Interviewer: The target is the phage gp6-like head-tail connector protein from Peptoanaerobacter stomatis.

Target sequence: MFKVDYSYYKNEYGGKLSEGEFRPLCISACSLVDMYTFNRIKSDNVIDEVKNAVCELVDFINARTDEKIISSEKIGQGSVTYDTKYEKSLDNSAYDIVRKHLIHTGLMYRGK

Starting minibinder: SRAAVRAILIRAAVYVRHIEHGDGVPDDIRSLVQQMEDVVRRGELRYLSPEQRRRFRYYLRVIQEYLRAQ

Co-folded model of the target and the binder:
Amino acid sequence: MFKVDYSYYKNEYGGKLSEGEFRPLCISACSLVDMYTFNRIKSDNVIDEVKNAVCELVDFINARTDEKIISSEKIGQGSVTYDTKYEKSLDNSAYDIVRKHLIHTGLMYRGK
Amino acid sequence: SRAAVRAILIRAAVYVRHIEHGDGVPDDIRSLVQQMEDVVRRGELRYLSPEQRRRFRYYLRVIQEYLRAQ
Repeated sequence: MFKVDYSYYKNEYGGKLSEGEFRPLCISACSLVDMYTFNRIKSDNVIDEVKNAVCELVDFINARTDEKIISSEKIGQGSVTYDTKYEKSLDNSAYDIVRKHLIHTGLMYRGK
Repeated sequence: SRAAVRAILIRAAVYVRHIEHGDGVPDDIRSLVQQMEDVVRRGELRYLSPEQRRRFRYYLRVIQEYLRAQ
């Protein structure tokens, strides 16, 4: 999995998290970018658009760490049936962030 | 830390959505399962709200069952 340095986040992107806050979130952000780009990003060629997508995802994840989950999962006490709105919203928002930065890079083509 | 656990929850939520839609499976899904199991083992679910804990356990079960079927 590719990496994005804290120095880029702080000095180039202008992010406001400390290094200790950034590092655990960056792992998840890089994983999400890899998923949406089908693992096309090579560790020896991480372009700025990818770094910016990761940095914005870090801030997105940070904003969600204290967010309350709202769900319509009230059916069946012995079996939880989840309304998928929360997961869909997270996926759509994360995808939109990545797409904004990477749409013109060719990294997001499905299966081709 | 609390932020790290919640970041794992958010990543797991997105992975489960992709599993359920038959989309591409992320290569690091085995690493994610290990991280989630470590969270449980270390008692770090205490950092999550009751609703978040229920979702965390649900996502963990979905990902584990997916891997078993491979």

All structures and binding outcomes here are computed, not measured.

The first round is Val14Lys/Asp28Thr in the binder. Val14 rests against the target's Leu32, Met35, Leu90 and Asp91, and Asp28 hydrogen-bonds to its Ser31. What happens?

Designer: The variant is far less likely to bind, by the model, and has no reliable pose. Burying lysine's charge in a mostly hydrophobic patch could explain that, though Asp28Thr may contribute.

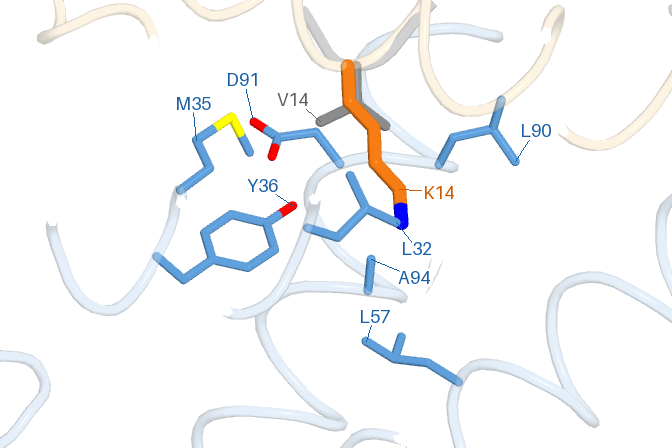
Val14Lys overlaid on the earlier pose near target Leu32, Met35 and Leu90, with the old side chain gray, the new orange and target residues blue. Each close-up shows one of several predicted models, with close polar atoms joined by dashes; some don't hold up in repeat predictions, and the text doesn't count them.

Interviewer: What about Ala7His/Arg55Ile? Ala7 touches target Leu25 and Ser28. Arg55 meets target Ile69, Ser71 and Tyr82, and forms a salt bridge with Glu87.

Designer: It comes out far behind in the prediction, again without a dependable pose. Histidine may crowd alanine's space, and isoleucine cannot make the salt bridge.

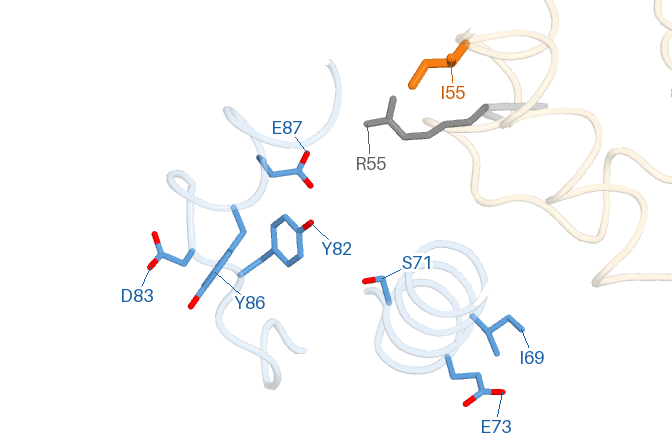
Arg55Ile near target Ile69, Tyr82 and Glu87.

Interviewer: And Val14Met alone, in that patch around target Leu32 and Leu90?

Designer: It is expected to reduce affinity. Methionine reaches target Ala94 but loses Met35, and binder Arg17 loses its salt bridge to target Asp91. The site seems to prefer a compact side chain.

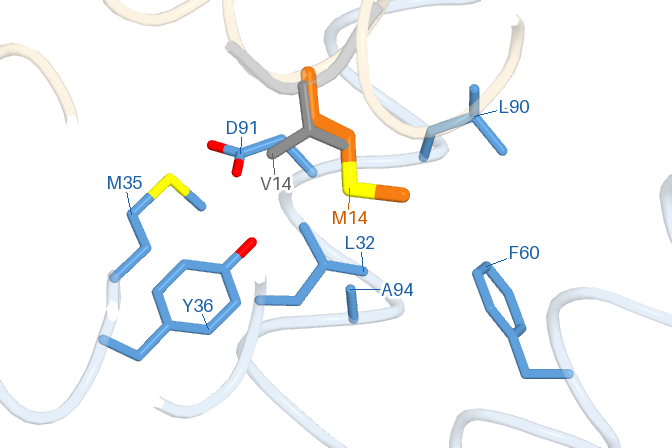
Val14Met among target Leu32, Met35, Leu90 and Ala94.

Interviewer: Next is Arg17Met/Tyr58Leu. Arg17 lies along target Glu87 and Lys88 and pairs with Asp91, while Tyr58 touches target Tyr82.

Designer: The prediction is about level, so the starting design stays. Methionine keeps those neighbors and adds target Thr84, and leucine still meets Tyr82. Losing the salt bridge may be offset by removing a positive charge beside Lys88.

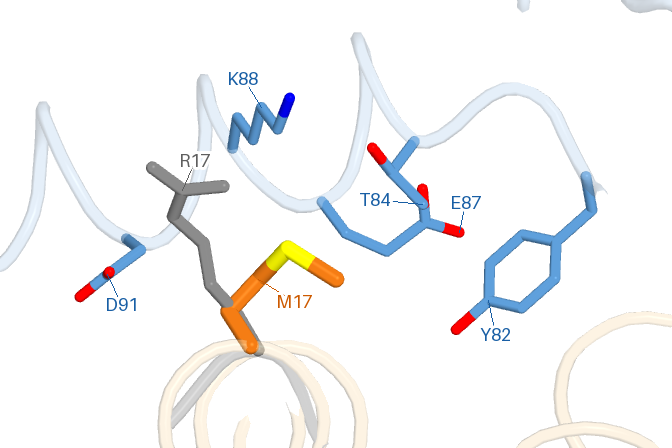
Arg17Met beside target Thr84, Glu87, Lys88 and Asp91.

Interviewer: How does Leu9Met/His18Leu fare? Leu9 grazes target Ile69. His18 contacts target Met35 and Tyr36 and hydrogen-bonds to Asp91.

Designer: By the model, binding becomes much less likely. Met9 finds no lasting partner, and Leu18 keeps only Met35. I suspect the lost hydrogen bond, but the replacements aren't separated.

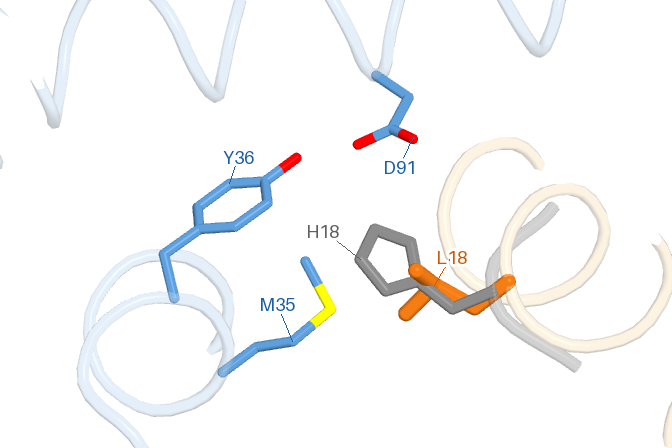
His18Leu near target Met35, Tyr36 and Asp91.

Interviewer: Then Ala7Leu/Glu20Gln, with Ala7 against target Leu25 and Ser28, and Glu20 just brushing target Thr84?

Designer: A large drop in affinity is expected, and no convincing pose emerges. Both variants that enlarge Ala7 fare badly, suggesting little room there, although each carries another replacement.

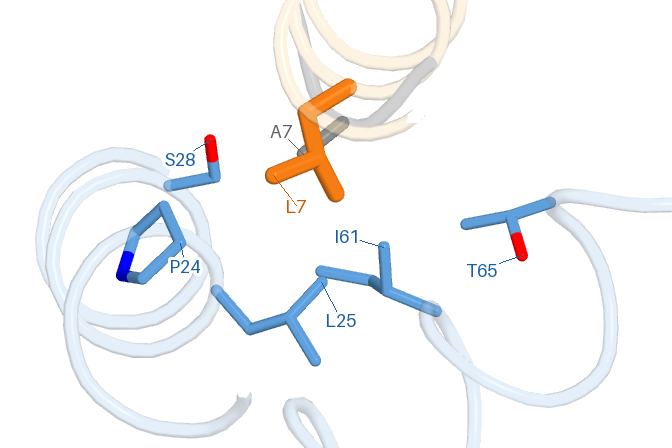
Ala7Leu near target Pro24, Leu25 and Ser28.

Interviewer: Arg54 forms a salt bridge with target Glu73. What does Arg54Leu do?

Designer: It falls behind in the prediction. Leucine makes no consistent contact, and binder Arg55 loses its hydrogen bond to target Ser71. The charge pair probably helps position the binder's third helix in this design.

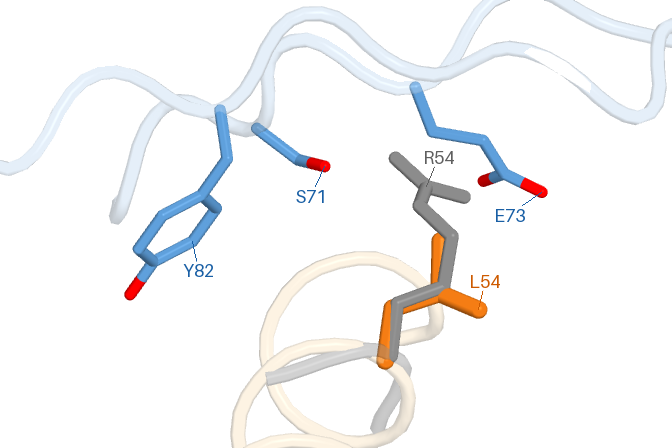
Arg54Leu near target Ser71, Glu73 and Tyr82.

Interviewer: Now Arg17Val/His21Arg. Arg17 pairs with target Asp91 close to Lys88, and His21 has no regular partner.

Designer: This one is more likely to bind, by the model, and becomes the best design so far. Val17 sits against target Glu87, Lys88 and Asp91, while Arg21 takes over the salt bridge. Together they plausibly keep the attraction to Asp91 while easing repulsion from Lys88.

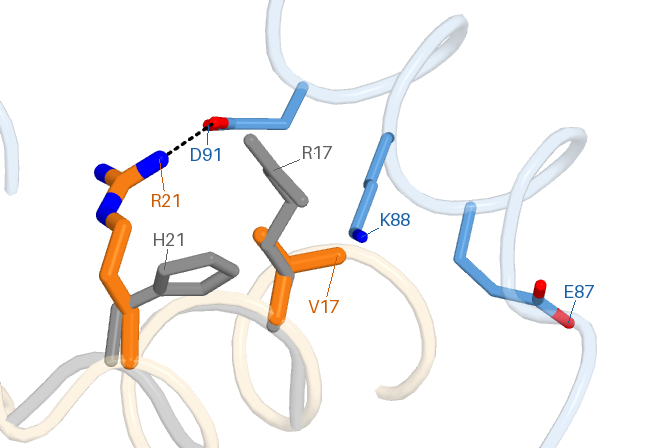
Arg17Val/His21Arg with target Glu87, Lys88 and Asp91.

Interviewer: On that design, what about Ile10Phe? Ile10 touches target Ile61 and Arg64.

Designer: It is expected to enhance affinity, and joins Val17 and Arg21 in the best design so far. The ring contacts target Leu32, Phe60, Ile61, Thr65, Leu90 and Ala94, apparently filling a hydrophobic pocket that isoleucine only partly occupies.

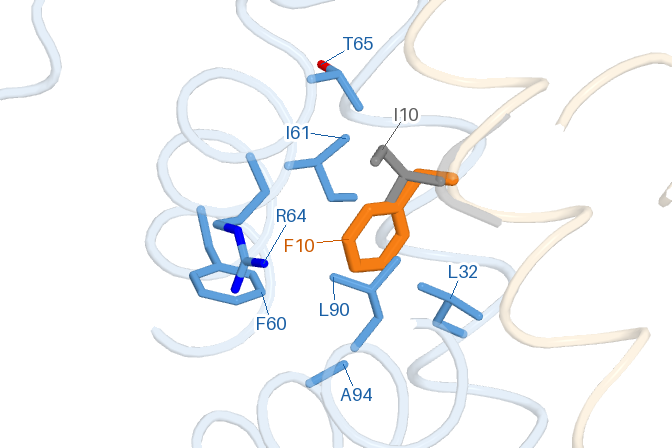
Ile10Phe among target Leu32, Phe60, Ile61, Leu90 and Ala94.

Interviewer: Next comes Phe10Tyr/Arg54Gly. Phe10 occupies that pocket, and Arg54 now has no steady partner.

Designer: The prediction puts it far behind. Tyrosine stays in the pocket and hydrogen-bonds to the backbone of target Leu90, while glycine only skims target Tyr82. Burying a hydroxyl may cost more than that bond repays, or glycine may destabilize the binder's third helix.

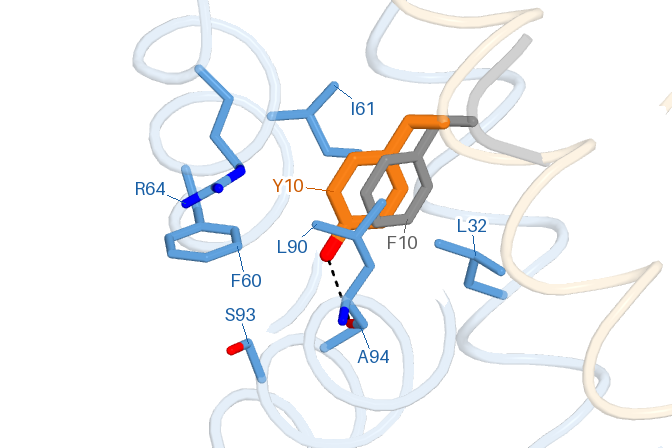
Phe10Tyr among target Phe60, Ile61, Leu90 and Ala94.

Interviewer: And Asp27Val, at a binder loop position currently without a stable contact?

Designer: Expected affinity is essentially unchanged, so Asp27 stays. Valine only brushes target Asn39, suggesting this position contributes little.

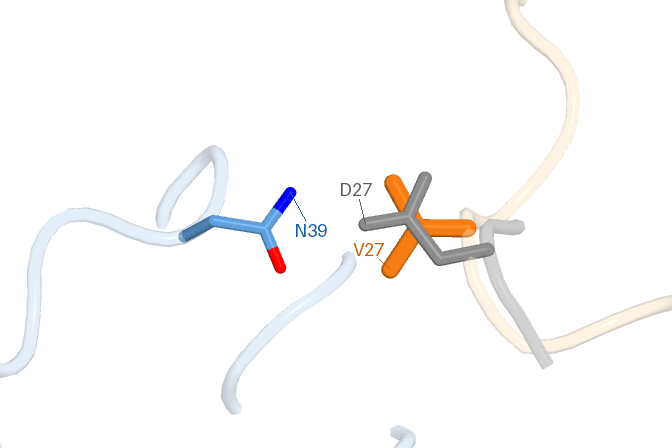
Asp27Val beside target Asn39.

Interviewer: What about Val17Lys, where valine lies against target Glu87, Lys88 and Asp91?

Designer: The model makes it less likely to bind. Lysine hydrogen-bonds to target Thr84 but loses contact with Asp91. It also returns a positive charge to the vicinity of Lys88, which is probably unfavorable.

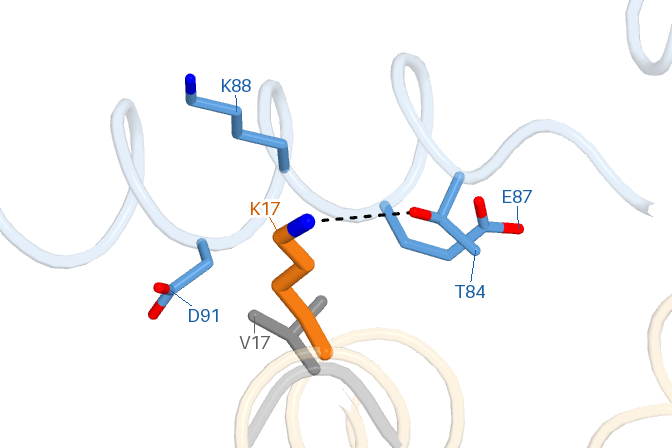
Val17Lys with target Thr84, Glu87, Lys88 and Asp91.

Interviewer: Suppose the round is Val17Lys/Arg55Ala. Val17 has those same neighbors, while Arg55 now touches target Val80 and Tyr86 and pairs with Glu87.

Designer: That comes out far behind in the prediction, with no trustworthy pose. The drop exceeds that for Val17Lys alone, so removing Arg55's salt bridge and packing likely adds to the damage.

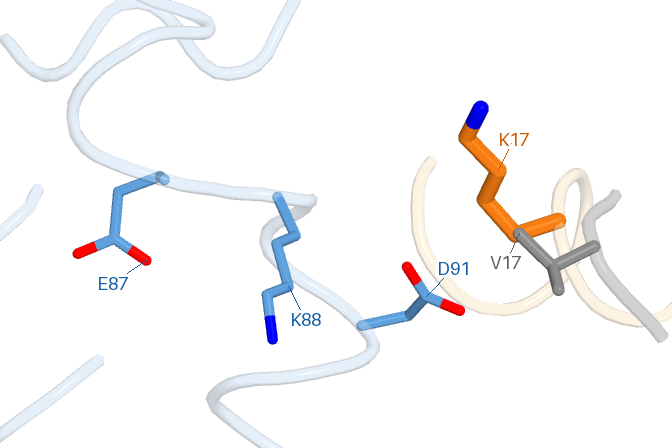
Val17Lys near target Glu87, Lys88 and Asp91.

Interviewer: And Asp28Asn/Arg55Lys? Asp28 hydrogen-bonds to target Ser31, and Arg55 pairs with target Glu87.

Designer: Affinity is expected to fall. Lysine keeps the salt bridge and hydrogen-bonds to target Tyr82, but leaves Val80 and Tyr86. Asparagine hardly reaches Ser31. Either loss could matter.

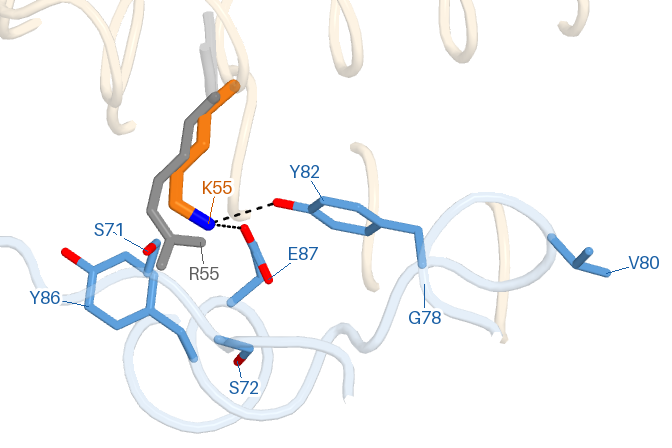
Arg55Lys near target Val80, Tyr82, Tyr86 and Glu87.

Interviewer: Arg11 lies against target Ser28 and hydrogen-bonds to Ser31. How does Arg11Tyr do?

Designer: It is much less likely to bind, by the model. Tyrosine keeps both interactions, so its own contacts don't explain the drop. Binder Ala3, Phe10 and Arg55 each lose a target contact, perhaps because the rigid ring shifts the binder.

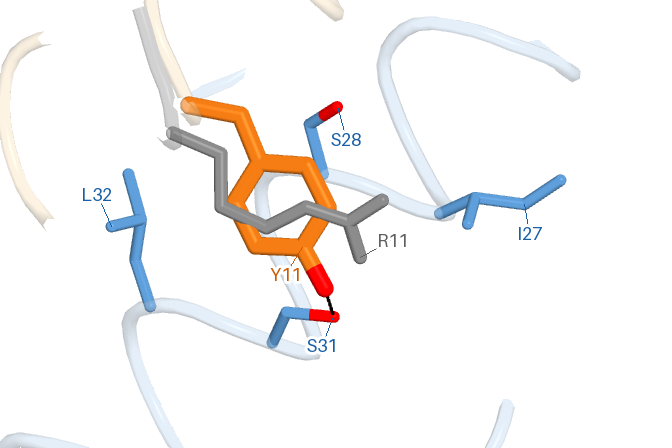
Arg11Tyr beside target Ser28 and Ser31.

Interviewer: Then Phe10Trp/Pro26Ser, with Phe10 in the target's hydrophobic pocket and Pro26 against target Met35?

Designer: It trails by a wide margin in the prediction. Serine still touches Met35, but tryptophan loses target Leu32, Phe60, Thr65 and Ala94, and binder Arg6 loses its hydrogen bonds to target Asn62. The ring looks too large, though removing proline could also loosen the binder's loop.

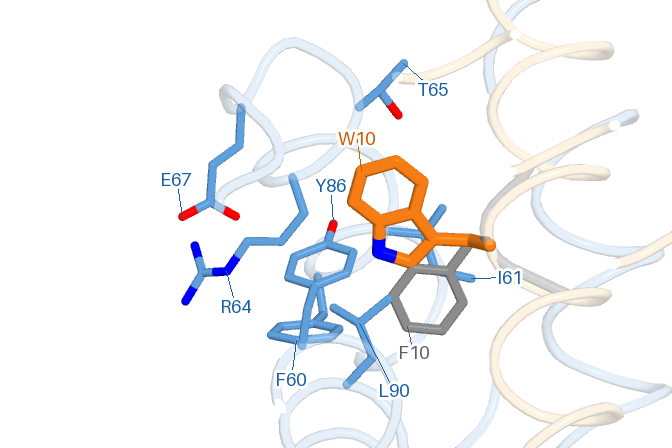
Phe10Trp near target Phe60, Ile61, Arg64 and Leu90.

Interviewer: What of Asp28Arg/Tyr59Arg? Asp28 hydrogen-bonds to target Ser31, and Tyr59 to target Glu87.

Designer: The pair is expected to reduce affinity. Arg28 forms a salt bridge with target Asp34, and Arg59 with Glu87. However, the original hydrogen bonds go, and binder Arg6 and Phe10 lose their hold on target Thr65. The new charge pairs apparently don't compensate.

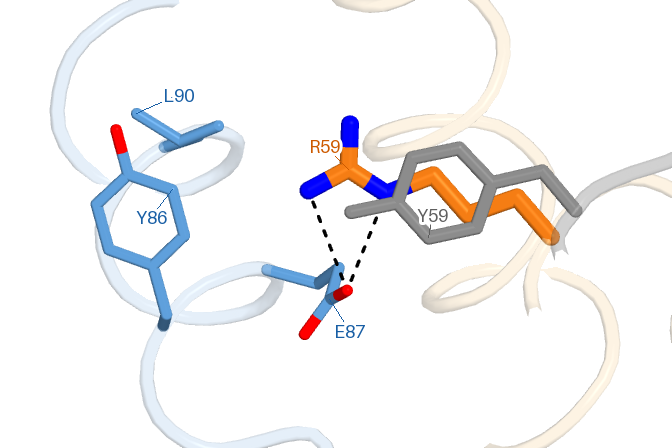
Tyr59Arg near target Tyr86, Glu87 and Leu90.

Interviewer: And Arg55Lys by itself, where arginine meets target Val80, Tyr86 and Glu87?

Designer: It is about as likely to bind, by the model, so Arg55 stays. Lysine retains the Glu87 salt bridge and Tyr86 contact, and hydrogen-bonds to target Tyr82. Either positive residue seems adequate, which points to Asp28Asn as the cost in the earlier pairing.

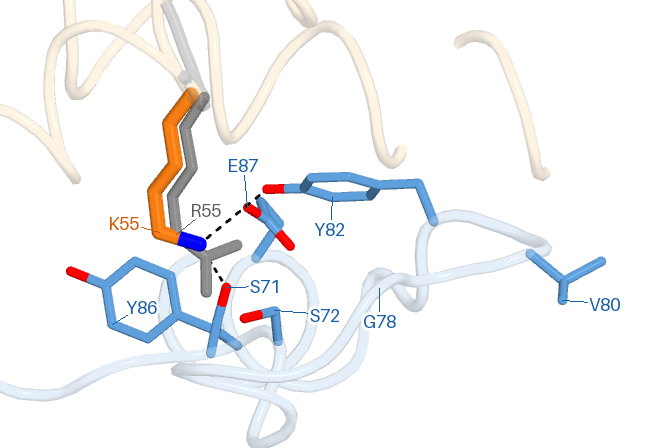
Arg55Lys with target Tyr82, Tyr86 and Glu87.

Interviewer: What about Arg55Tyr, replacing that same partner of target Glu87?

Designer: A steep loss of affinity is expected. Tyrosine settles against target Ile69 and Tyr82, without a salt bridge. Along with the isoleucine and alanine variants, this suggests that position 55 needs a positive charge.

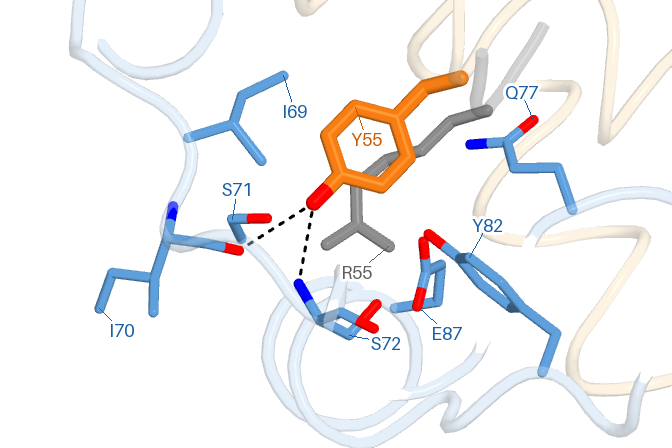
Arg55Tyr near target Ile69, Tyr82 and Glu87.

Interviewer: Which design is best overall?

Designer: The one carrying Ile10Phe/Arg17Val/His21Arg. It comes out far ahead of the start in the prediction, with a confidently modelled interface.

Its sequence: SRAAVRAILFRAAVYVVHIERGDGVPDDIRSLVQQMEDVVRRGELRYLSPEQRRRFRYYLRVIQEYLRAQ

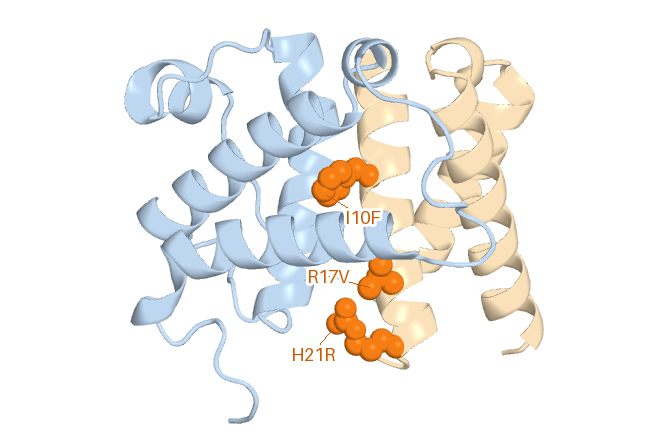
The final complex, with the target pale blue, the binder pale orange and side chains that differ from the start as orange spheres.

Interviewer: So what does this target want from a binder?

Designer: The predictions favor a first helix with phenylalanine at position 10, filling the pocket around target Phe60, Ile61 and Leu90, and compact valine at 14 against target Leu32. They favor valine at 17 beside target Lys88 together with arginine at 21 reaching Asp91. On the third helix, position 55 does best with arginine or lysine facing target Glu87.

They also support keeping binder Arg11 and Asp28 hydrogen-bonded to target Ser31. More tentatively, since the evidence comes from paired replacements, they favor small Ala7, His18 bonding to target Asp91, and Tyr59 bonding to target Glu87.

They argue against longer side chains at 14, lysine at 17, tyrosine at 11 and uncharged residues at 55, and probably against extra bulk at 7 or a larger or more polar ring at 10.